Target, cell division protein ZapE: MTINHRRLPVRKKADNVIWMDFAVLFDGPRATSDYIELAEQYAVIIVSDLPVLNEESENPARRFLNFVDELYDQKVQLILSTDVALEKVYQGNTLKFEFVRVRSRLNEMQTPAYLAA

Starting nanobody, numbered sequentially along the chain: QVQLVESGGGSVQAGGSLRLSCAASGSTSGIYLMGWFRQAPGKEREGVAALITAFTLPYYANSVKGRFTVSLDNAKNTVYLQMNSLKPEDTALYYCAAPAVTRLRDGRWATDEYWGQGTQVTVSA

Predicted structure:
């Protein structure tokens, strides 16, 4: 699909649900306006292949934090696929406090679908 | 406005199989997921398996992968949990749950969660 005049690869989408990989949302430069637009269009966003985030991935980690903040503000349901428990997703140093707050928000947002992959 | 009715629980020896059913009725259009949870005595409720209905996309807890299979019959609005190779550790009260979303007038989303009454699964050594 195209969002804010830029291509966004998706795995599948329906009227209220969209499914994408972590990498297409967060590995490259994306503006917060892209996340706002997604949160306005979809009630449920599925993000698969969430990696362990560490010091080598601080930019993707920052974009992920921005994404979660926007979904939380708009009451969008977020479904994550990850290899590790949510508490262990962030292993870096710079964003430790931000990830503590975001884990709390992710827990508030989680539906019965919060299951480790 | 949604009712979930579980069935298929019972007692079985370790290594056995059971199939749970969860039938949804009522105003089901906002349901985006149907899932299975369980709670053993003295433990917190935990997710077991779930299905994103629009994509038939399953999710499993690590403790049940390879043993349990979730599936959907769209015509009956019914999700199934096929439980194979059962272990005593699988003994619990099993619940079906279905979160649903509605678009509010201001453009934001609201969520509801519907839960069944639960069905007991007992696995003896």
């Amino acid at each position: 699909m195209t969002i804010n005049h830029r291509r966004l690869p998706v795995r599948k989408k329906a009227d209220n649900v969209i499914w994408m990989d972590f990498a297409v949302l967060f590995d490259g430069p994306r503006a917060t306006s892209d996340y706002i637009e997604l949160a306005e269009q979809y009630a449920v966003i599925i993000v698969s292949d969430l990696p362990v985030l560490n010091e080598e991935s601080e930019n993707p980690a920052r974009r992920f934090l921005n994404f979660v903040d926007e979904l939380y503000d708009q009451k969008v349901q977020l479904i994550l696929s990850t290899d590790v428990a949510l508490e262990k997703v962030y292993q870096g140093n710079t964003l430790k406090f931000e990830f503590v707050r975001v884990r709390s928000r992710l827990n508030e947002m989680q539906t019965p679908a919060y299951l480790a992959a | 406005q949604v009712q979930l009715v579980e069935s298929g629980g019972g007692s079985v020896q370790a290594g056995g199989s059971l199939r749970l059913s969860c039938a949804a009725s009522g105003s089901t259009s906002g349901i985006y997921l149907m899932g299975w949870f369980r709670q053993a005595p003295g433990k917190e409720r935990e997710g077991v398996a779930a299905l994103i209905t629009a994509f038939t996309l399953p999710y499993y807890a690590n403790s049940v992968k390879g043993r349990f299979t979730v599936s959907l019959d769209n015509a009956k609005n019914t999700v199934y949990l096929q439980m194979n190779s059962l272990k005593p550790e699988d003994t619990a009260l099993y619940y079906c749950a279905a979160p649903a979303v509605t678009r509010l007038r201001d453009g934001r989303w609201a969520t509801d969660e519907y839960w069944g009454q639960g069905t007991q699964v007992t696995v003896s050594a």

All structures and effects on binding described here are computed predictions, not measurements.

## W109S

Problem: In the binder's CDR3 loop, Trp109 rests against target Tyr42, Ala43 and Val76 and hydrogen-bonds to the Tyr42 backbone. Is the W109S variant predicted to be a stronger binder?

Solution: No, it is predicted to be weaker, so the starting design remains the parent. The variant cannot be placed reliably on ZapE. Serine is probably too small to cover this patch.

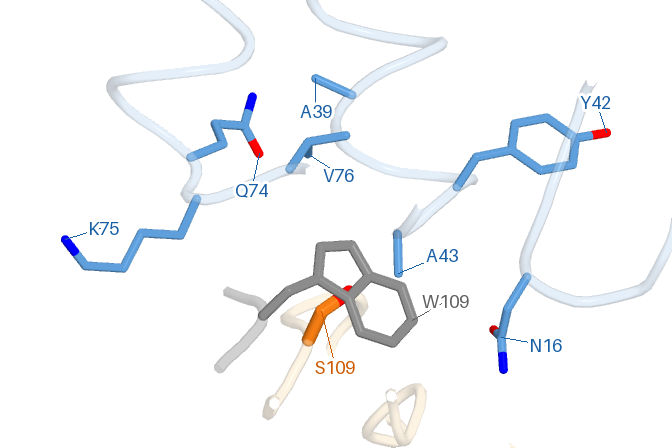
W109S near target Tyr42, Ala43 and Val76, with the old side chain gray, the new one orange and target residues blue. Each close-up shows one of several predicted models, with close polar atoms joined by dashes; the text follows the consensus of the predictions, so the two can differ.

## F55Y+Y59M+T111H

Problem: Binder Phe55, in CDR2, contacts target strand residues Lys12, Lys13, Ala14, Val17, Trp19 and Ile46. Binder Tyr59 meets target Ile79 and Leu115, and binder Thr111 meets target Gln77. Does F55Y+Y59M+T111H sacrifice predicted binding strength?

Solution: Yes, predicted strength is sacrificed, and the parent stays. No dependable binding arrangement emerges, and the loss cannot be assigned to any single change.

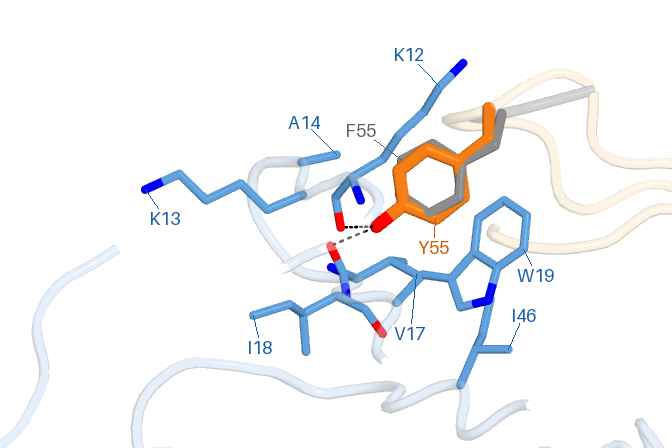
F55Y near target Val17, Trp19 and Ile46.

## P99A

Problem: Binder Pro99, in CDR3, touches target Pro112. Could you say whether P99A is a favourable change for predicted binding?

Solution: Yes, it is predicted to be favourable, and the variant becomes the parent. Ala99 makes no lasting contact, but binder Trp109 gains a hydrogen bond to the target Ala39 backbone. Removing the rigid proline may let the loop settle better.

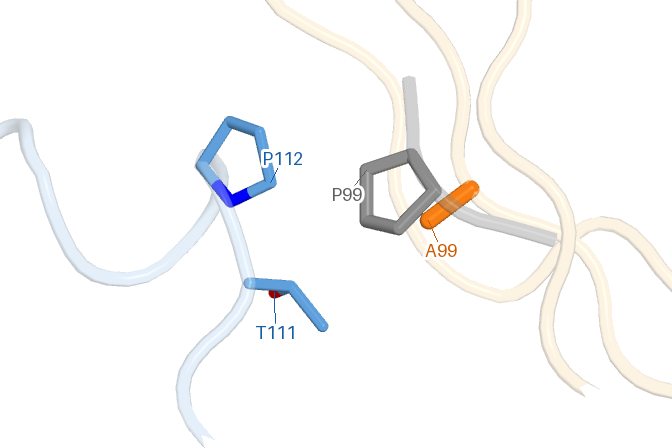
P99A near target Thr111 and Pro112.

## R108K

Problem: Binder Arg108, in CDR3, lies against target Gln74 and Lys75, close to the latter's positive charge. Could R108K weaken the modelled interaction?

Solution: Unlikely; it is predicted to stay similar, and the parent is kept. Lys108 touches target Gln74 and hydrogen-bonds to the Asp73 backbone. One long, positive side chain apparently stands in for another.

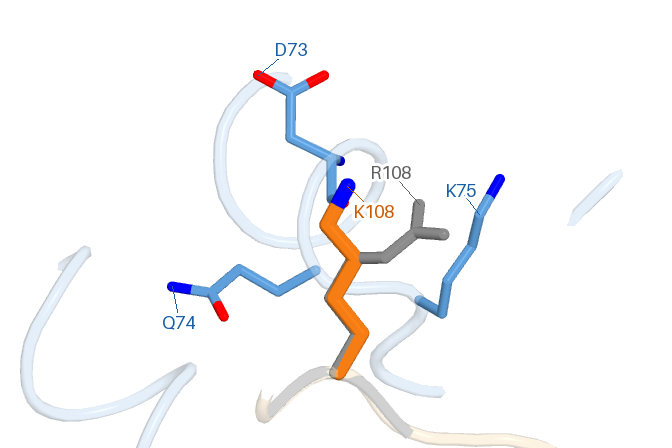
R108K near target Asp73, Gln74 and Lys75.

## F55P

Problem: Binder Phe55 sits on the target patch around Val17, Trp19 and Ile46. Is the nanobody predicted to bind better with F55P?

Solution: No, the prediction is far worse, and the change is dropped. The variant finds no convincing position on the target. Proline likely removes broad nonpolar contact and may also distort CDR2.

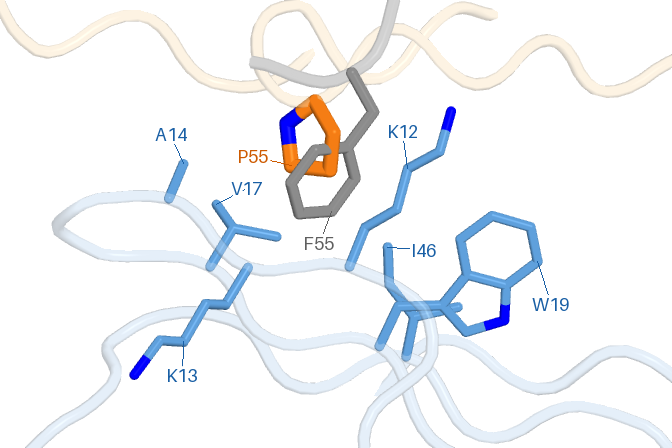
F55P near target Val17, Trp19 and Ile46.

## T102S+R108K+E113Y

Problem: In the binder's CDR3, Thr102 has no stable contact, Arg108 touches target Gln74 and Lys75, and Glu113 touches target Pro112. Would swapping the parent for the T102S+R108K+E113Y variant improve our hit?

Solution: Yes, it is a predicted improvement, and all three changes carry forward. The binder shifts on the target. Ser102 still lacks a stable contact, Lys108 adds a hydrogen bond to the target Asp73 backbone, and Tyr113 forms one with target Gln110. Since R108K alone is neutral, the gain probably involves the other changes or the combination.

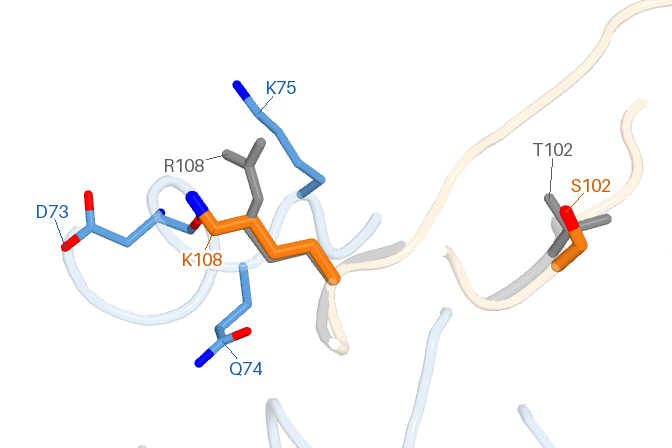
R108K+T102S with target Asp73, Gln74 and Lys75.

## Y32N+L57V+Y59L

Problem: Binder Tyr32, in CDR1, contacts target Val44 and Gln77. In CDR2, Leu57 touches target Trp19, and Tyr59 now meets target Tyr114 and Leu115. Is the Y32N+L57V+Y59L variant predicted to be a stronger binder?

Solution: No, it is predicted to be much weaker, and the parent stands. The binder moves, and Asn32 only grazes target Val17, Val44 and Gln77. Val57 keeps target Trp19, Leu59 keeps Leu115 but loses Tyr114, and binder Leu33 picks up target Pro112. The smaller side chains probably cover the surface less well, though none can be blamed individually.

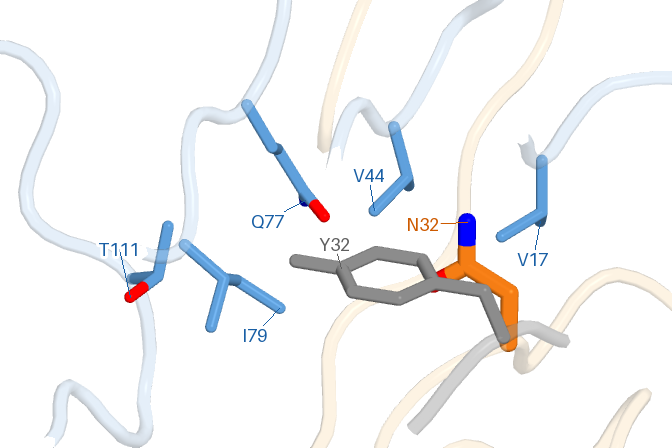
Y32N near target Val17, Val44 and Gln77.

## F55D

Problem: Binder Phe55 covers its usual target patch, which now includes Ile18. Does F55D sacrifice predicted binding strength?

Solution: Yes, a great deal of predicted strength is lost, so phenylalanine stays. The binder's placement becomes uncertain. Burying a short, charged side chain against largely nonpolar residues is likely costly.

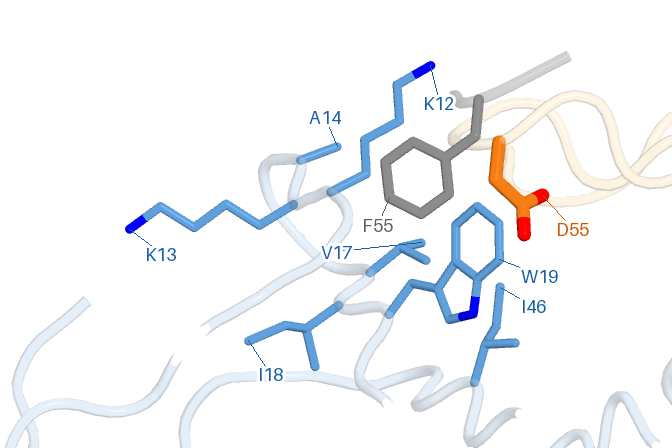
F55D near target Val17, Ile18, Trp19 and Ile46.

## W109Y

Problem: Binder Trp109 contacts target Tyr42, Ala43, Lys75 and Val76. It hydrogen-bonds to the backbones of Ala39 and Tyr42, and its own backbone pairs with that of Gln74. Could you say whether W109Y is favourable for predicted binding?

Solution: No, it is predicted to be unfavourable and is not kept. Tyr109 bonds to the target Glu40 and Tyr42 backbones but loses Ala39, Gln74 and Lys75. Binder Lys108 also lets go of target Asp73 and Gln74, and binder Thr111 no longer rests against target Gln77. A smaller ring seems unable to support the surrounding contacts.

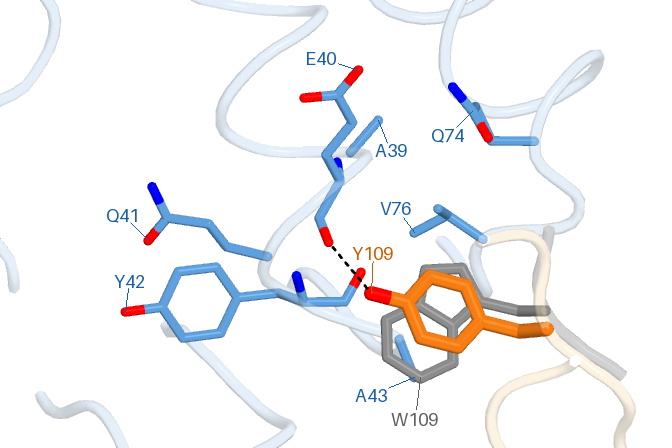
W109Y near target Glu40, Tyr42, Ala43 and Val76.

## K108G

Problem: Binder Lys108 hydrogen-bonds to the target Asp73 backbone and leans on Gln74 and Lys75. Could K108G weaken the modelled interaction?

Solution: Unlikely; it is expected to stay similar, and the parent is retained. Gly108 merely brushes target Gln74, which suggests that the lysine's contacts contribute little overall.

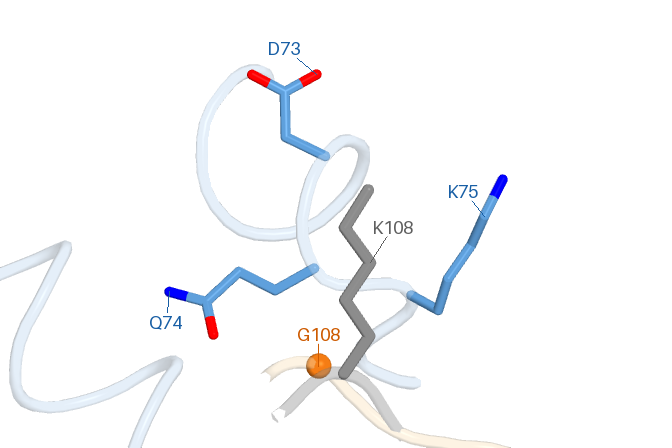
K108G near target Asp73, Gln74 and Lys75.

## L104A

Problem: Binder Leu104, in CDR3, has no consistent contact with ZapE. Is the nanobody predicted to bind better with L104A?

Solution: Yes, predicted binding is better, and this variant becomes the parent. Ala104 has no consistent contact either, but binder framework residue Phe37 now reaches target Leu115, and binder Lys108 settles against target Asp73. The benefit may be indirect, through the loop's shape.

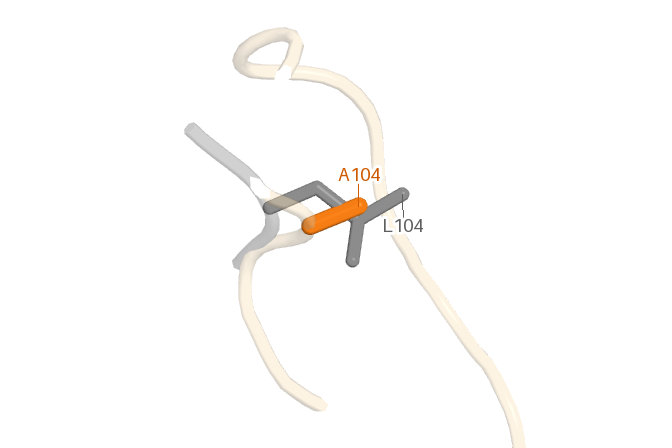
L104A, with no target residue close enough to be drawn.

## W109K

Problem: Binder Trp109 retains its hydrogen bonds and its contacts with target Tyr42, Ala43, Lys75 and Val76. Would swapping the parent for the W109K variant improve our hit?

Solution: No, it is a large predicted setback, and tryptophan stays. Lys109 keeps only target Ala43 and the bond to the Ala39 backbone. Binder Tyr32 loses target Gln77 and binder Lys108 loses target Asp73, although binder Phe55 gains target Ala14. A flexible, charged chain probably cannot replace the broad, flat ring.

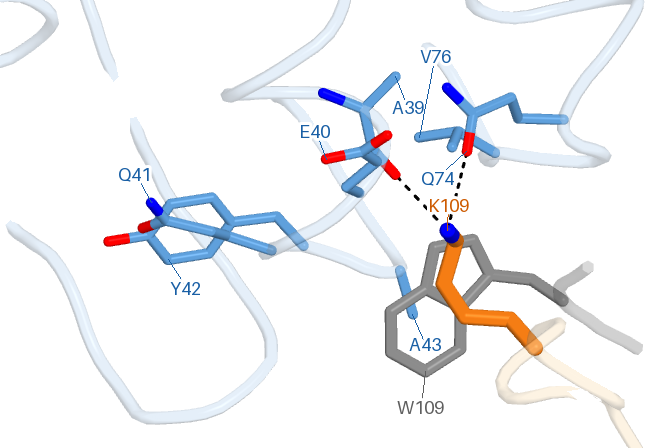
W109K near target Ala39, Tyr42, Ala43 and Val76.

## A50L

Problem: Binder Ala50, in CDR2, makes no sustained target contact. Is the A50L variant predicted to be a stronger binder?

Solution: No, it is predicted to bind about as well, and the parent stays. Leu50 also makes no sustained contact, which may explain the tolerance. Binder Tyr113 gains a hydrogen bond to target Gln77 without evident benefit.

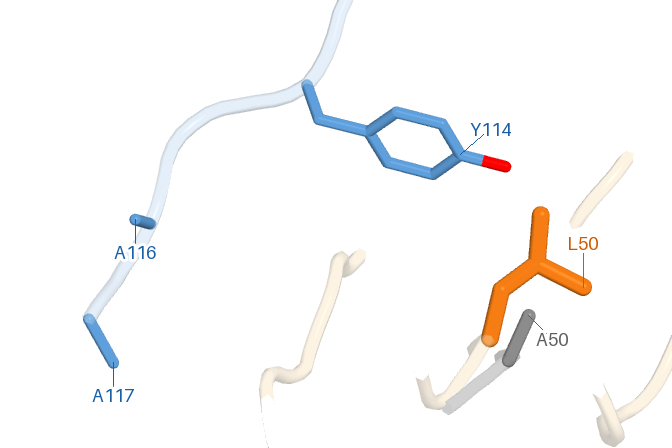
A50L near target Tyr114, Ala116 and Ala117.

## K108R

Problem: Binder Lys108 touches target Asp73, Gln74 and Lys75 and bonds to the Asp73 backbone. Does K108R sacrifice predicted binding strength?

Solution: No, predicted strength is preserved, though the parent keeps lysine. Arg108 holds the hydrogen bond but brings its positive charge near target Lys75. Binder Phe55 gains target Ala14, while binder Phe37 loses target Leu115. Position 108 again appears tolerant.

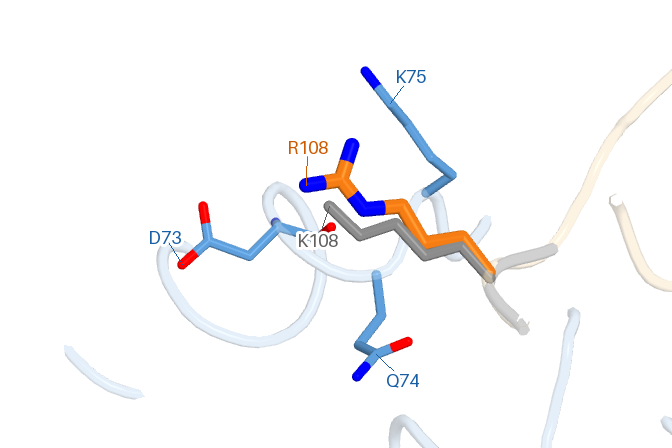
K108R near target Asp73, Gln74 and Lys75.

## V101E

Problem: Binder Val101, in CDR3, rests on target Ala43. Could you say whether V101E is favourable for predicted binding?

Solution: No, it is predicted to be unfavourable, and valine stays. Glu101 touches target Ala43 and Val44, while binder Phe37 gains target Pro112 and binder Trp109 gains target Asn16. These added contacts do not explain the loss; placing a charge against nonpolar residues might.

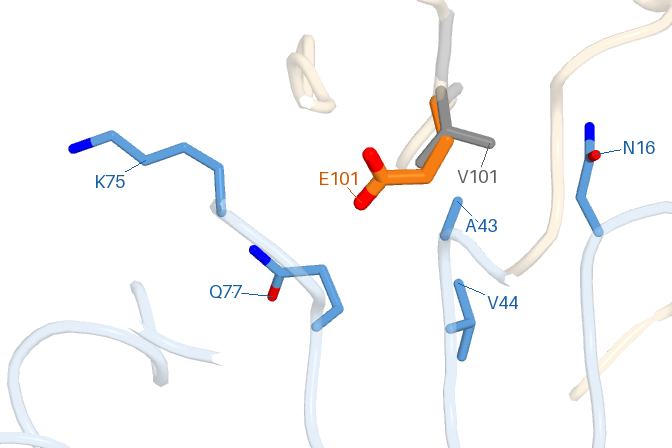
V101E near target Asn16, Ala43 and Val44.

## What ZapE wants from a binder

The best design carries P99A+T102S+L104A+R108K+E113Y. It is predicted to bind far better than the start, with moderate confidence in the modelled interface.

Final sequence: QVQLVESGGGSVQAGGSLRLSCAASGSTSGIYLMGWFRQAPGKEREGVAALITAFTLPYYANSVKGRFTVSLDNAKNTVYLQMNSLKPEDTALYYCAAAAVSRARDGKWATDYYWGQGTQVTVSA

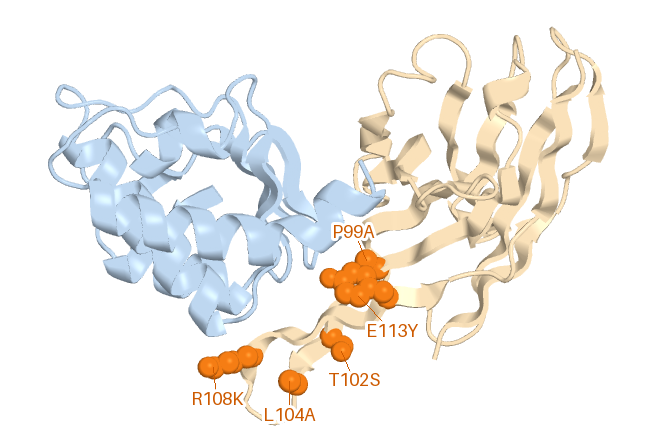
The final complex, with the target pale blue, the binder pale orange and side chains that differ from the start as orange spheres.

The predictions favor two aromatic anchors on the binder: Phe55 on the target strands around Val17, Trp19 and Ile46, and Trp109 against target Tyr42, Ala43 and Val76, with hydrogen bonds to the nearby backbone. Nonpolar Val101 suits target Ala43. Binder Tyr32, Leu57 and Tyr59 are favored over smaller replacements, though only as a group.

Within CDR3, the predictions favor alanine at 99 and 104, where it may help neighbouring residues fit, while position 108 accepts lysine, arginine or glycine. They argue against shrinking Trp109, even to tyrosine, against proline or aspartate at 55, and against the charged residues tried at 101 and 109.